# Antibody Fv variants against the toxin RelE

The target is the addiction module toxin RelE from Coriobacteriia.

Target sequence: MNYTEGFLDDAAAIWSERVKRSLVQALAALESFPEIGSTDVADSIRERYGSEVRKMTVGSFILVYEYDRTADEVWVYGLVPMRRAR

Starting Fv, with heavy chain (HC) and light chain (LC) each numbered sequentially: VH: QVQLVESGGGVVRPGRSLRLSCAASGFTVSSYIMNWVRQAPGKGLEWVAYIGNDPNTKYYRDSVKGRFTISRDDSKNTLYLQMNSLRTEDTAVYYCARYYVGNFLYGEDESGMDVWGLGTTVTVSS VL: DIVMTQSPLSLSVTPGEPASISCRSSQSRVNSLSSLYLDWYLQKPGHSPQLLIYLISNRASGVPDRFSGSGSGTEYTLKISRVEAEDVGVYYCMQVRGSIFTFGQGTKLEIK

Modelled complex:
């Protein structure tokens, strides 16, 4: 599991303990099910994070990540409010 | 009422093929990770394959790769397992099972294989 | 590949007494920020398996509170505080990692 600085900054800004717990569970899901996230990602998210990203809902946020199947590596890019992930 | 019903089992000779079906009711198969799990006579549970929410996401145990294909037909709400080049060690009861990963969906605490079918028996014998 | 090893493989318990089943994973999630996907299942005689515990320690809906799960690293435990006759069957742990599901070999629980 690899985390970008952008994700770490997004995560550090979260105040809700409920969202923090949901985030931990979402990250655990990616270690077991790296392809669980949806590839149906808004154009604004693809422009910002890349064309190969997947999304997962975490509370009122979208967790944005990529899975490199060849390397078997997950890259976690960001945690974006749903209202900005249109 | 949530239910899974397997069918298509039978007795076949080694090298032959069978197609198992699993009809779901009370929920939509495309909303879950759907699995096949088998149990040889007198033995334990053994995972075989799964298909994800994305139907292109498919995984198999090593011993069945290249021989078995998991698929689903969303219009029929049905999961399939195409089993080719059957071997005697494939003899088992085959269950379909729904897997739910609920922790990423906002504090729904449920996860795991929460719904199982009754199984269908496959016997590979010469 | 993950190997899940259960101990004991067979267990005979007097009704009302506690029971404990362990499960050891060949892989550990060292330095992980996340829960390990580890479940417990019961297969009663003549029945399909049923989910008891998910994510190490959470009881599935309808599972009595006499069942509890715990563990970390490579070692996990299912406990039954007071065994009842309806608890007879085979117990399996199961781990998910990298989209591969691995069951333990099972522990048969019987009543003395």
């Amino acid at each position: 599991m690899n985390y970008t600085e952008g994700f770490l900054d997004d995560a550090a800004a979260i105040w809700s303990e409920r969202v923090k717990r949901s985030l931990v569970q979402a990250l655990a899901a990616l270690e077991s099910f790296p392809e669980i996230g949806s590839t149906d990602v808004a154009d604004s998210i693809r422009e910002r994070y890349g064309s190969e990203v997947r999304k997962m809902t975490v509370g009122s946020f979208i967790l944005v990540y990529e899975y490199d199947r060849t390397a078997d590596e997950v890259w976690v890019y960001g945690l974006v409010p749903m209202r900005r992930a249109r | 009422q949530v239910q899974l019903v397997e069918s298509g089992g039978g007795v076949v000779r080694p090298g032959r093929s069978l197609r198992l079906s699993c009809a779901a009711s009370g929920f939509t198969v495309s909303s879950y990770i759907m699995n096949w799990v088998r149990q040889a006579p007198g033995k334990g549970l053994e995972w075989v394959a799964y298909i994800g929410n994305d139907p292109n996401t498919k995984y198999y145990r090593d011993s069945v790769k290249g021989r078995f294909t998991i698929s689903r037909d969303d219009s029929k709400n049905t999961l399939y397992l195409q089993m080719n080049s059957l071997r005697t060690e494939d003899t088992a009861v085959y269950y379909c099972a729904r897997y739910y990963v609920g922790n990423f969906l906002y504090g729904e605490d449920e996860s795991g294989m929460d719904v199982w079918g009754l199984g269908t028996t496959v016997t590979v014998s010469s | 590949d993950i190997v899940m090893t259960q101990s004991p493989l067979s267990l005979s318990v007097t009704p009302g007494e506690p029971a404990s089943i362990s499960c050891r994973s060949s892989q550990s999630r060292v330095n992980s920020l996340s829960s390990l996907y580890l479940d417990w299942y019961l297969q009663k005689p003549g029945h399909s398996p049923q989910l008891l515990i998910y994510l190490i320690s959470n009881r599935a809906s309808g599972v009595p509170d006499r069942f509890s799960g715990s563990g970390s690293g490579t070692e996990y435990t299912l406990k039954i505080s007071r065994v009842e006759a309806e608890d007879v069957g085979v117990y399996y742990c199961m781990q998910v990692r990298g989209s591969i599901f691995t069951f333990g070999q099972g522990t048969k629980l019987e009543i003395k």

All structures and effects on binding described here are inferred by computation, and none has been measured.

## The CDR-H3 loop and the edge of CDR-L1

The first mutant, HC F104Y, adds a hydroxyl to a CDR-H3 ring that rests against target Ala26 and Met56. It comes out behind the starting design in the prediction, so that design remains the incumbent, the best so far. The mutant cannot be placed on the target reliably. A plausible reason is that the hydroxyl is poorly accommodated among these nonpolar side chains.

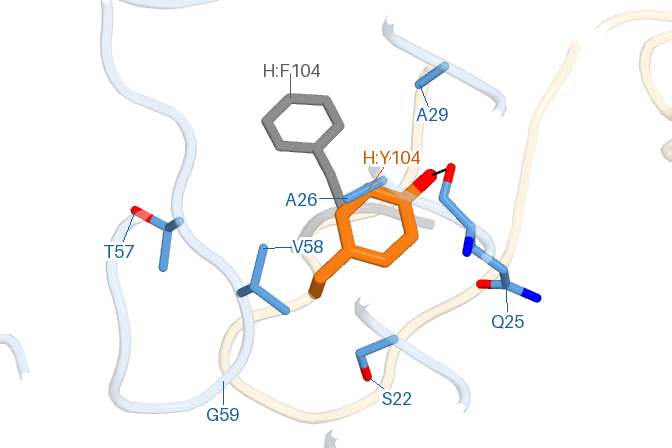
HC F104Y is shown with the old side chain in gray, the new one in orange and target residues, including Gln25, Ala26 and Ala29, in blue. Here and below, any dashes link polar atoms that lie close in one sampled model; a bond that most other predictions lack is treated as absent in the text.

LC S34A removes the hydroxyl from a CDR-L1 serine that only grazes target Ala28 and Glu31. The mutant scores about level with the incumbent and is not kept. The alanine lies against target Glu31 and hydrogen-bonds to it through the backbone, suggesting that the serine hydroxyl is dispensable.

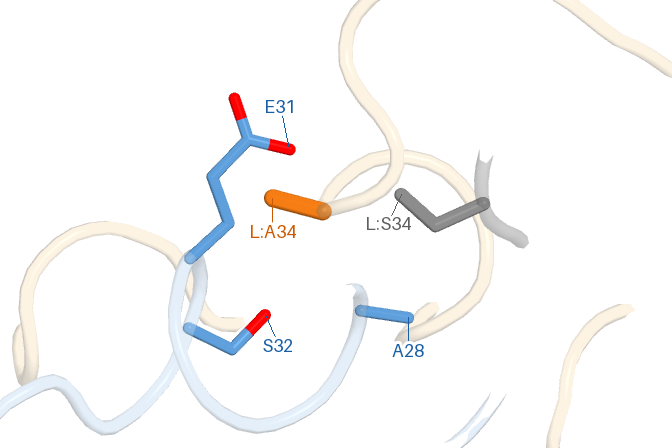
LC S34A is shown near target Ala28, Glu31 and Ser32, with the old binder laid onto the new pose.

In HC Y106T, a small polar residue replaces a CDR-H3 tyrosine that leans on target Thr57. The prediction hardly moves, and the incumbent stays. Threonine just brushes target Arg18, while HC Phe104 gains a backbone hydrogen bond with target Gly59 and LC Leu36 meets target Ala28. Either the tyrosine ring contributes little or these contacts offset its loss.

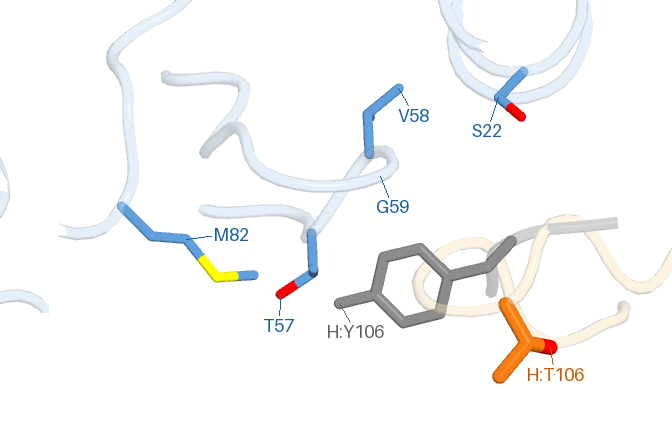
HC Y106T is shown with target Ser22, Thr57, Val58, Gly59 and Met82.

## Around target Ser32 and Phe33

LC V96F enlarges a CDR-L3 valine that touches target Ser32 and Phe33 and whose backbone hydrogen-bonds to that serine. This mutant scores far below the incumbent and is dropped. Its modelled position is too uncertain for contacts to be read. The likely explanation is that a phenyl ring overfills a space suited to a compact side chain.

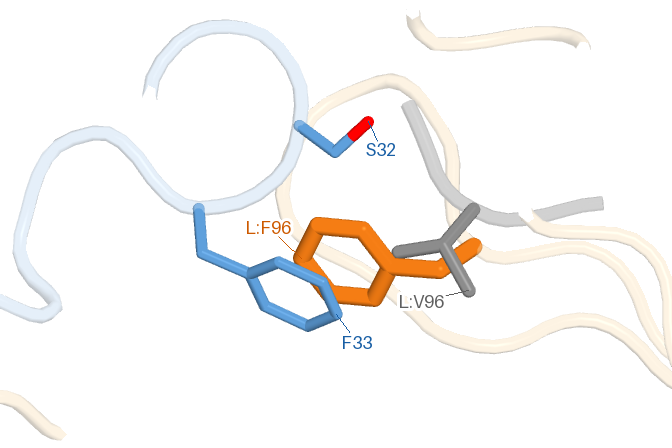
LC V96F is shown beside target Ser32 and Phe33.

HC Y99R puts arginine in place of a CDR-H3 tyrosine that also contacts target Phe33. In the prediction it comes out far behind, so the tyrosine is retained. No dependable arrangement of the complex emerges. A flexible, charged side chain probably makes a poor substitute for an aromatic surface next to the target's hydrophobic ring.

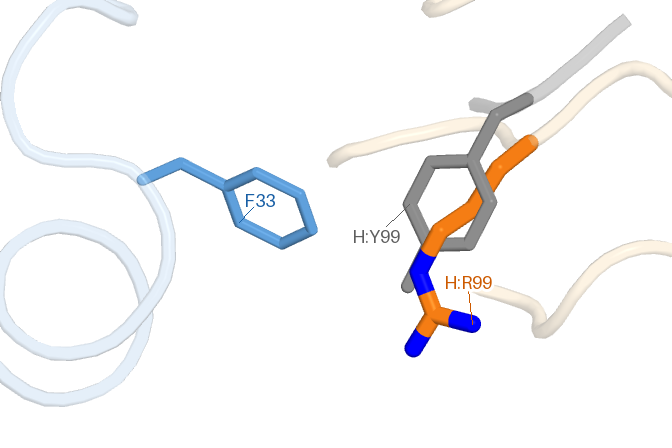
HC Y99R is shown with target Phe33.

LC Y37T shortens a CDR-L1 residue that spans target Ala28, Ala29, Ser32 and Phe33. Mutant and incumbent score about the same, and the mutation is not adopted. Threonine keeps only the Ala28 contact, and LC Gly98 loses its backbone hydrogen bond with target Glu31. Gains elsewhere may compensate: LC Leu36 reaches target Ala28, LC Leu55 reaches target Gln25, and the backbones of HC Phe104 and target Gly59 pair.

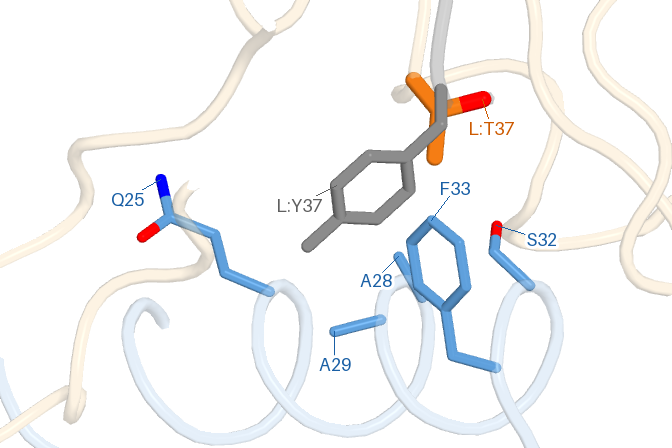
LC Y37T is shown with target Gln25, Ala28, Ala29, Ser32 and Phe33.

LC R97N removes a positive charge from CDR-L3, where the arginine makes only glancing contact with target Glu31 and Ser32. The predicted result is essentially unchanged, leaving the incumbent in place. Asparagine skims target Ser32. The backbone hydrogen bond between LC Gly98 and target Glu31 disappears, while others link HC Phe104 to target Gly59 and HC Gly107 to target Ser22. This side chain appears to be peripheral.

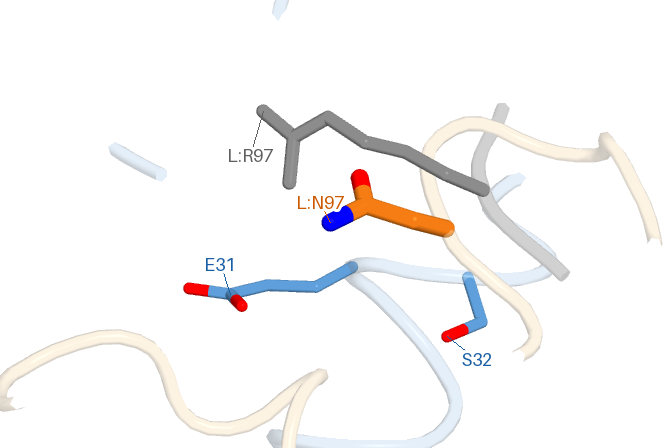
LC R97N is shown near target Glu31 and Ser32.

Next along the loop, LC G98R gives a long, charged side chain to a position whose only contact is a backbone hydrogen bond with target Glu31. The mutant scores far above the incumbent and replaces it. LC Arg98 forms salt bridges with target Glu31 and Asp72, hydrogen-bonds to the backbones of both, and lies against target Pro34 and Asp72. Its own backbone pairs with those of target Glu31 and Ser32. In CDR-H3, the backbones of HC Phe104 and Gly107 gain bonds to target Ser22, and Phe104 also pairs with target Gly59. The advantage probably comes from arginine reaching an acidic patch that glycine cannot engage.

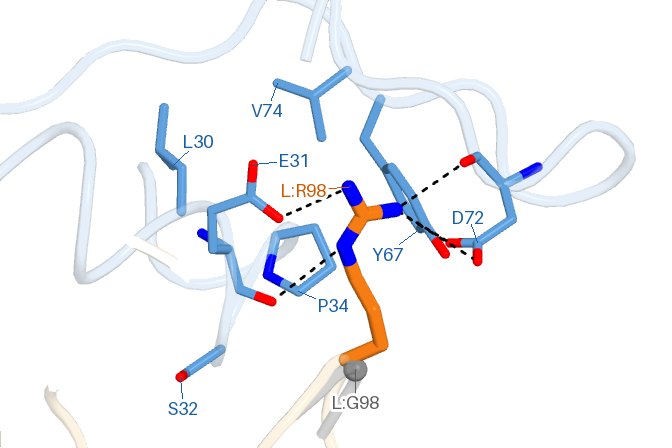
LC G98R is shown among target residues including Glu31, Ser32, Pro34 and Asp72.

## CDR-H3 between the target helix and strand

HC Y106E introduces a negative charge where the tyrosine, in the new incumbent, only brushes target Arg18 and Ser22. The two designs come out about even, so the tyrosine stays. Glutamate contacts target Arg18 and forms a salt bridge with target Arg21, while HC Gly107 loses its bond to target Ser22. An ion pair at the rim may do little more than repay the cost of shedding water. As with threonine, the position seems tolerant.

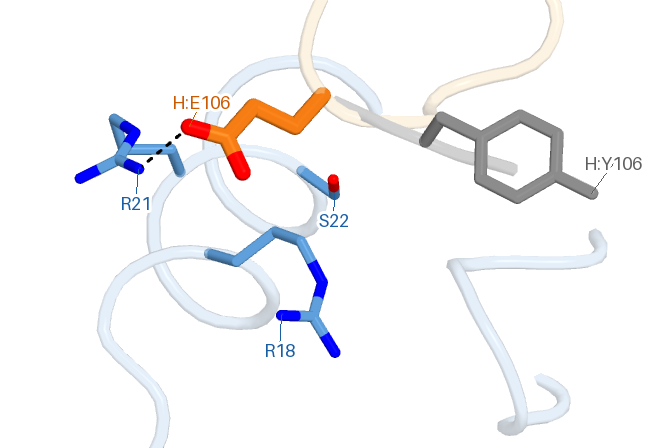
HC Y106E is shown with target Arg18, Arg21 and Ser22, with the old binder superimposed on the new pose.

HC L105A trims a leucine that lies against target Thr57 and Gly59. It comes out ahead in the prediction and is carried forward with LC G98R. Alanine still touches target Thr57 and now makes a backbone-to-backbone hydrogen bond with it. HC Phe104 gains contact with target Val58, although it and HC Gly107 lose their bonds to target Ser22. The smaller side chain may let the loop approach the target strand closely enough to pair with it.

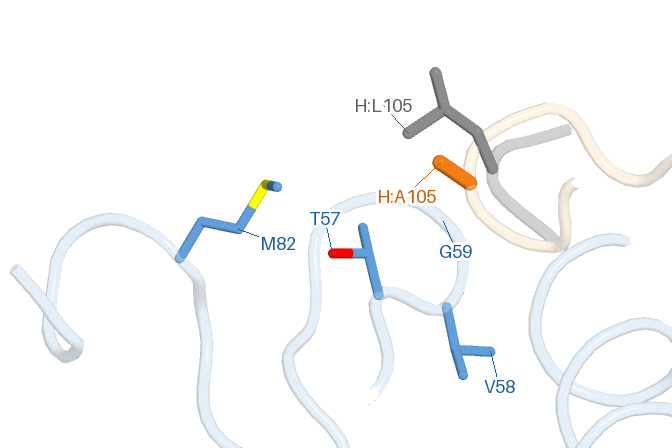
HC L105A is shown beside target Thr57, Val58, Gly59 and Met82.

HC F104T replaces a phenylalanine that now covers target Gln25, Ala26, Ala29, Met56 and Val58 and pairs with the backbone of target Gly59. The mutant falls far behind in the prediction and is discarded. Threonine only just reaches target Gln25, and the backbone bond between HC Ala105 and target Thr57 is lost. It is presumably too small to bridge the helix and strand.

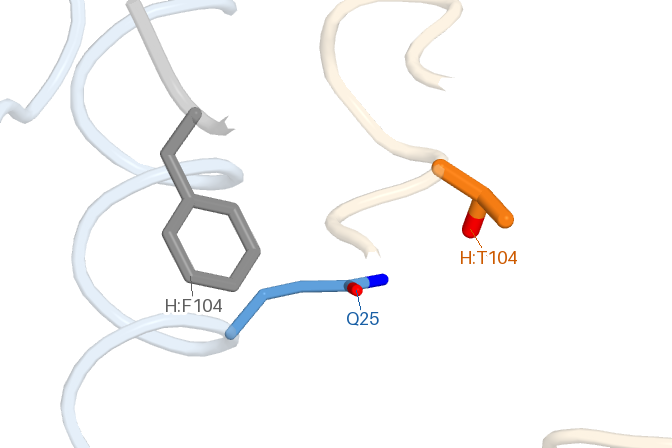
HC F104T is shown with target Gln25, with the old binder laid onto the new pose.

HC F104W puts a larger ring at the same site, where phenylalanine touches both helix and strand. It too scores far below the incumbent, which is retained. Tryptophan contacts target Gln25, Ala26, Ala29 and Met56, but the contact with target Val58 and the loop's backbone bonds to target Gly59 and Thr57 are gone. The extra bulk may hold the loop away from the strand.

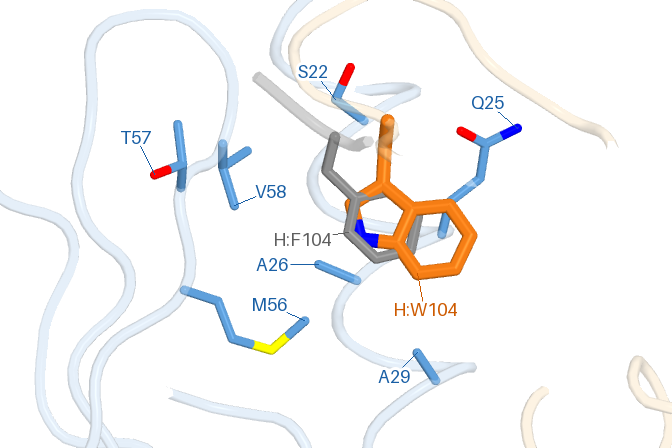
HC F104W is shown among target residues including Gln25, Ala26, Ala29 and Met56.

## The CDR-H1 and CDR-L1 flanks

HC I33Y exchanges a CDR-H1 isoleucine that touches target Phe33 for an aromatic residue. The prediction puts the mutant far behind, and it is set aside. Tyrosine still touches target Phe33, so the contacts do not explain the drop. Its greater size or its hydroxyl may be hard to accommodate here.

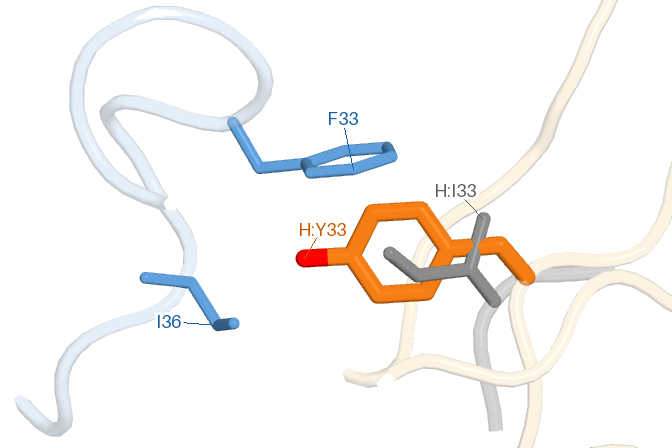
HC I33Y is shown with target Phe33 and Ile36.

LC L36R places a positive charge in CDR-L1, where leucine rests on target Ala28. Scoring above the incumbent, this mutant takes its place and retains both earlier adopted mutations. Arginine keeps the Ala28 contact, and HC Asp109 now meets target Gln25. Meanwhile HC Phe104 parts from target Val58, and LC Leu33 from target Val24. The arginine forms no salt bridge with the target, and the contacts offer no clear reason for the gain.

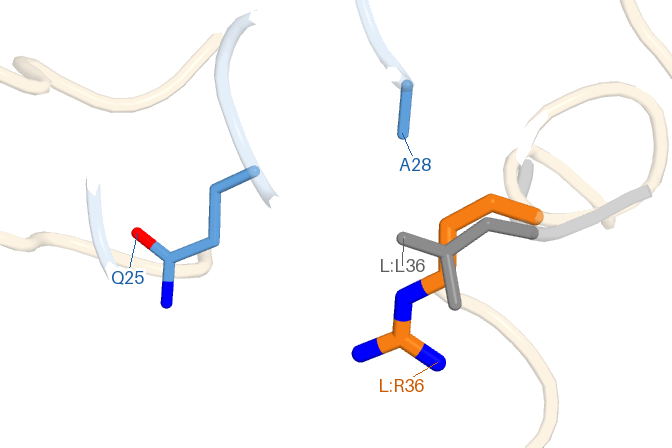
LC L36R is shown near target Gln25 and Ala28.

## The acidic patch and the nonpolar surfaces

LC R98T shortens the arginine that links target Glu31 and Asp72 and lies along target Pro34. It comes out far behind in the prediction, and arginine is kept. Threonine retains only the backbone bond with target Ser32. LC Ser34 gains a backbone bond to target Glu31, but HC Thr57 loses its hydrogen bond to target Glu35. Like glycine, threonine lacks the reach and charge that this site appears to reward.

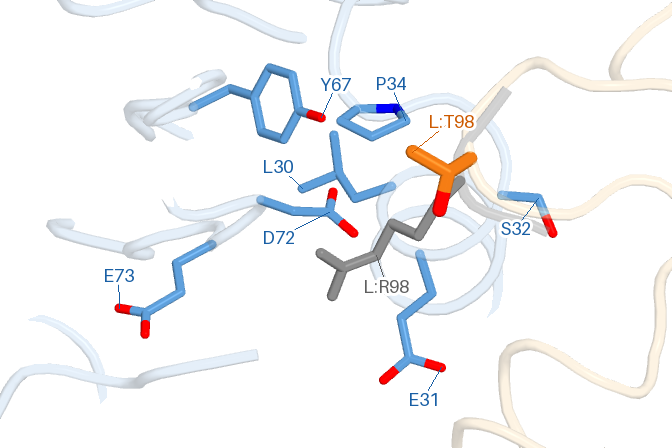
LC R98T is shown among target residues including Glu31, Ser32, Pro34 and Asp72.

HC F104Y recurs in the current background, where phenylalanine contacts target Gln25, Ala26, Ala29 and Met56 and pairs with target Gly59. Again it scores below the incumbent and is not adopted. Tyrosine covers the same residues, but its backbone bonds to target Ser22 instead of Gly59, and HC Asp109 leaves target Gln25. Together with the threonine and tryptophan mutants, this points to a site sensitive to both size and polarity.

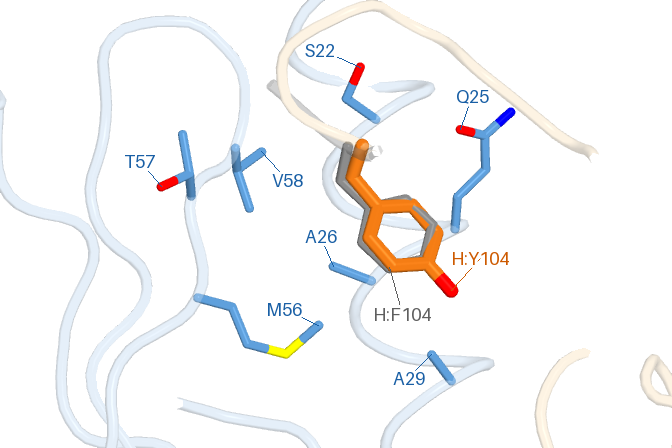
HC F104Y is shown with target residues including Ser22, Gln25, Ala26, Ala29 and Met56.

LC V96T swaps a methyl group for a hydroxyl on the valine that sits against target Ser32 and Phe33. The mutant comes out behind in the prediction, so valine remains. Threonine preserves both contacts and the backbone bond to target Ser32. HC Tyr50 reaches target Phe33 and HC Phe104 regains target Val58, while HC Thr57 loses its hydrogen bond to target Glu35. Because the shape scarcely changes, the likely cost is a polar group in a nonpolar setting.

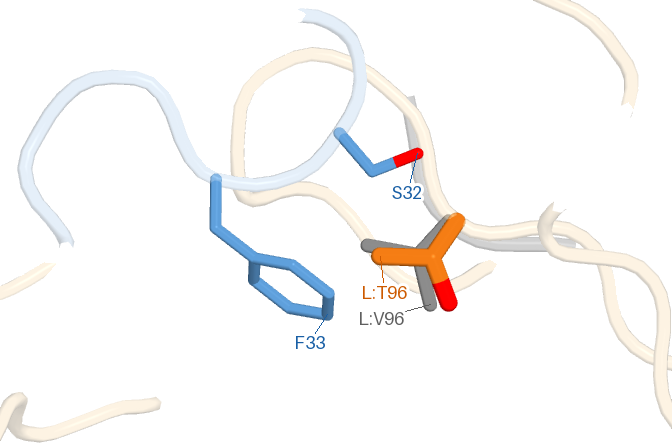
LC V96T is shown beside target Ser32 and Phe33.

HC I33L moves the branch point of the isoleucine that touches target Phe33. The mutant scores on a par with the incumbent, which stands. Leucine makes the same contact. Set against the tyrosine result, this suggests that a medium-sized aliphatic side chain matters more than its exact branching.

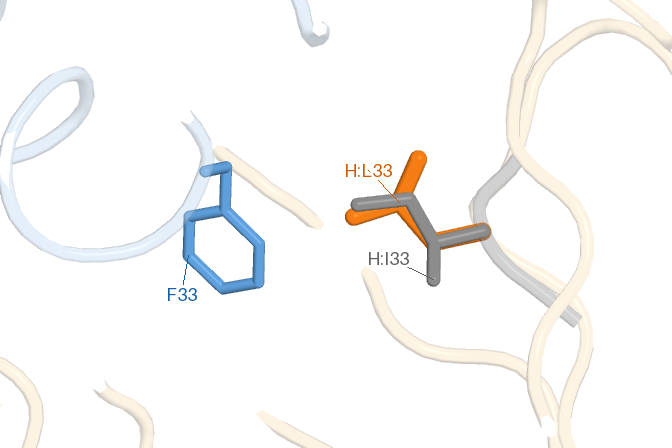
HC I33L is shown with target Phe33.

## The interface as a whole

The best design of the series carries LC G98R, HC L105A and LC L36R. It comes out far ahead of the starting design in the prediction, and its interface is modelled with confidence.

Its sequence: VH: QVQLVESGGGVVRPGRSLRLSCAASGFTVSSYIMNWVRQAPGKGLEWVAYIGNDPNTKYYRDSVKGRFTISRDDSKNTLYLQMNSLRTEDTAVYYCARYYVGNFAYGEDESGMDVWGLGTTVTVSS VL: DIVMTQSPLSLSVTPGEPASISCRSSQSRVNSLSSRYLDWYLQKPGHSPQLLIYLISNRASGVPDRFSGSGSGTEYTLKISRVEAEDVGVYYCMQVRRSIFTFGQGTKLEIK

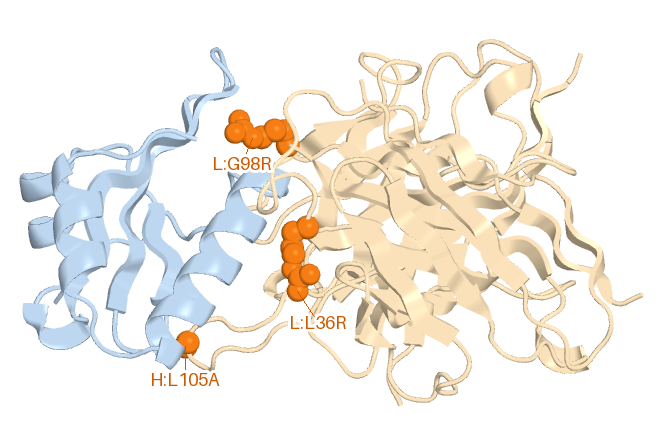
The whole final complex is shown with the target in pale blue, the binder in pale orange and side chains that differ from the start as orange spheres.

The predictions favor a binder that surrounds target Phe33 with well-fitted hydrophobic side chains: a medium aliphatic residue at HC 33, the aromatic HC Tyr99 and the compact LC Val96. HC Val101 and LC Phe101 also line this site, and HC Thr57 and Tyr59 hydrogen-bond to nearby target Glu35, although no mutant tests those positions.

The acidic patch of target Glu31 and Asp72 is best served by a long, positive side chain, arginine, at LC 98. Between the target helix and strand, the predictions prefer phenylalanine at HC 104, followed by a small residue at HC 105 that appears to permit backbone pairing with target Thr57. Arginine is also favored over leucine at LC 36, for unclear reasons. HC 106 and LC 34, 37 and 97 tolerate the mutations tried without benefiting from them.

For predicted binding, the changes to avoid are added bulk or polarity at LC 96, tyrosine at HC 33, arginine at HC 99, a short neutral residue at LC 98, and a smaller, larger or more polar replacement for HC Phe104.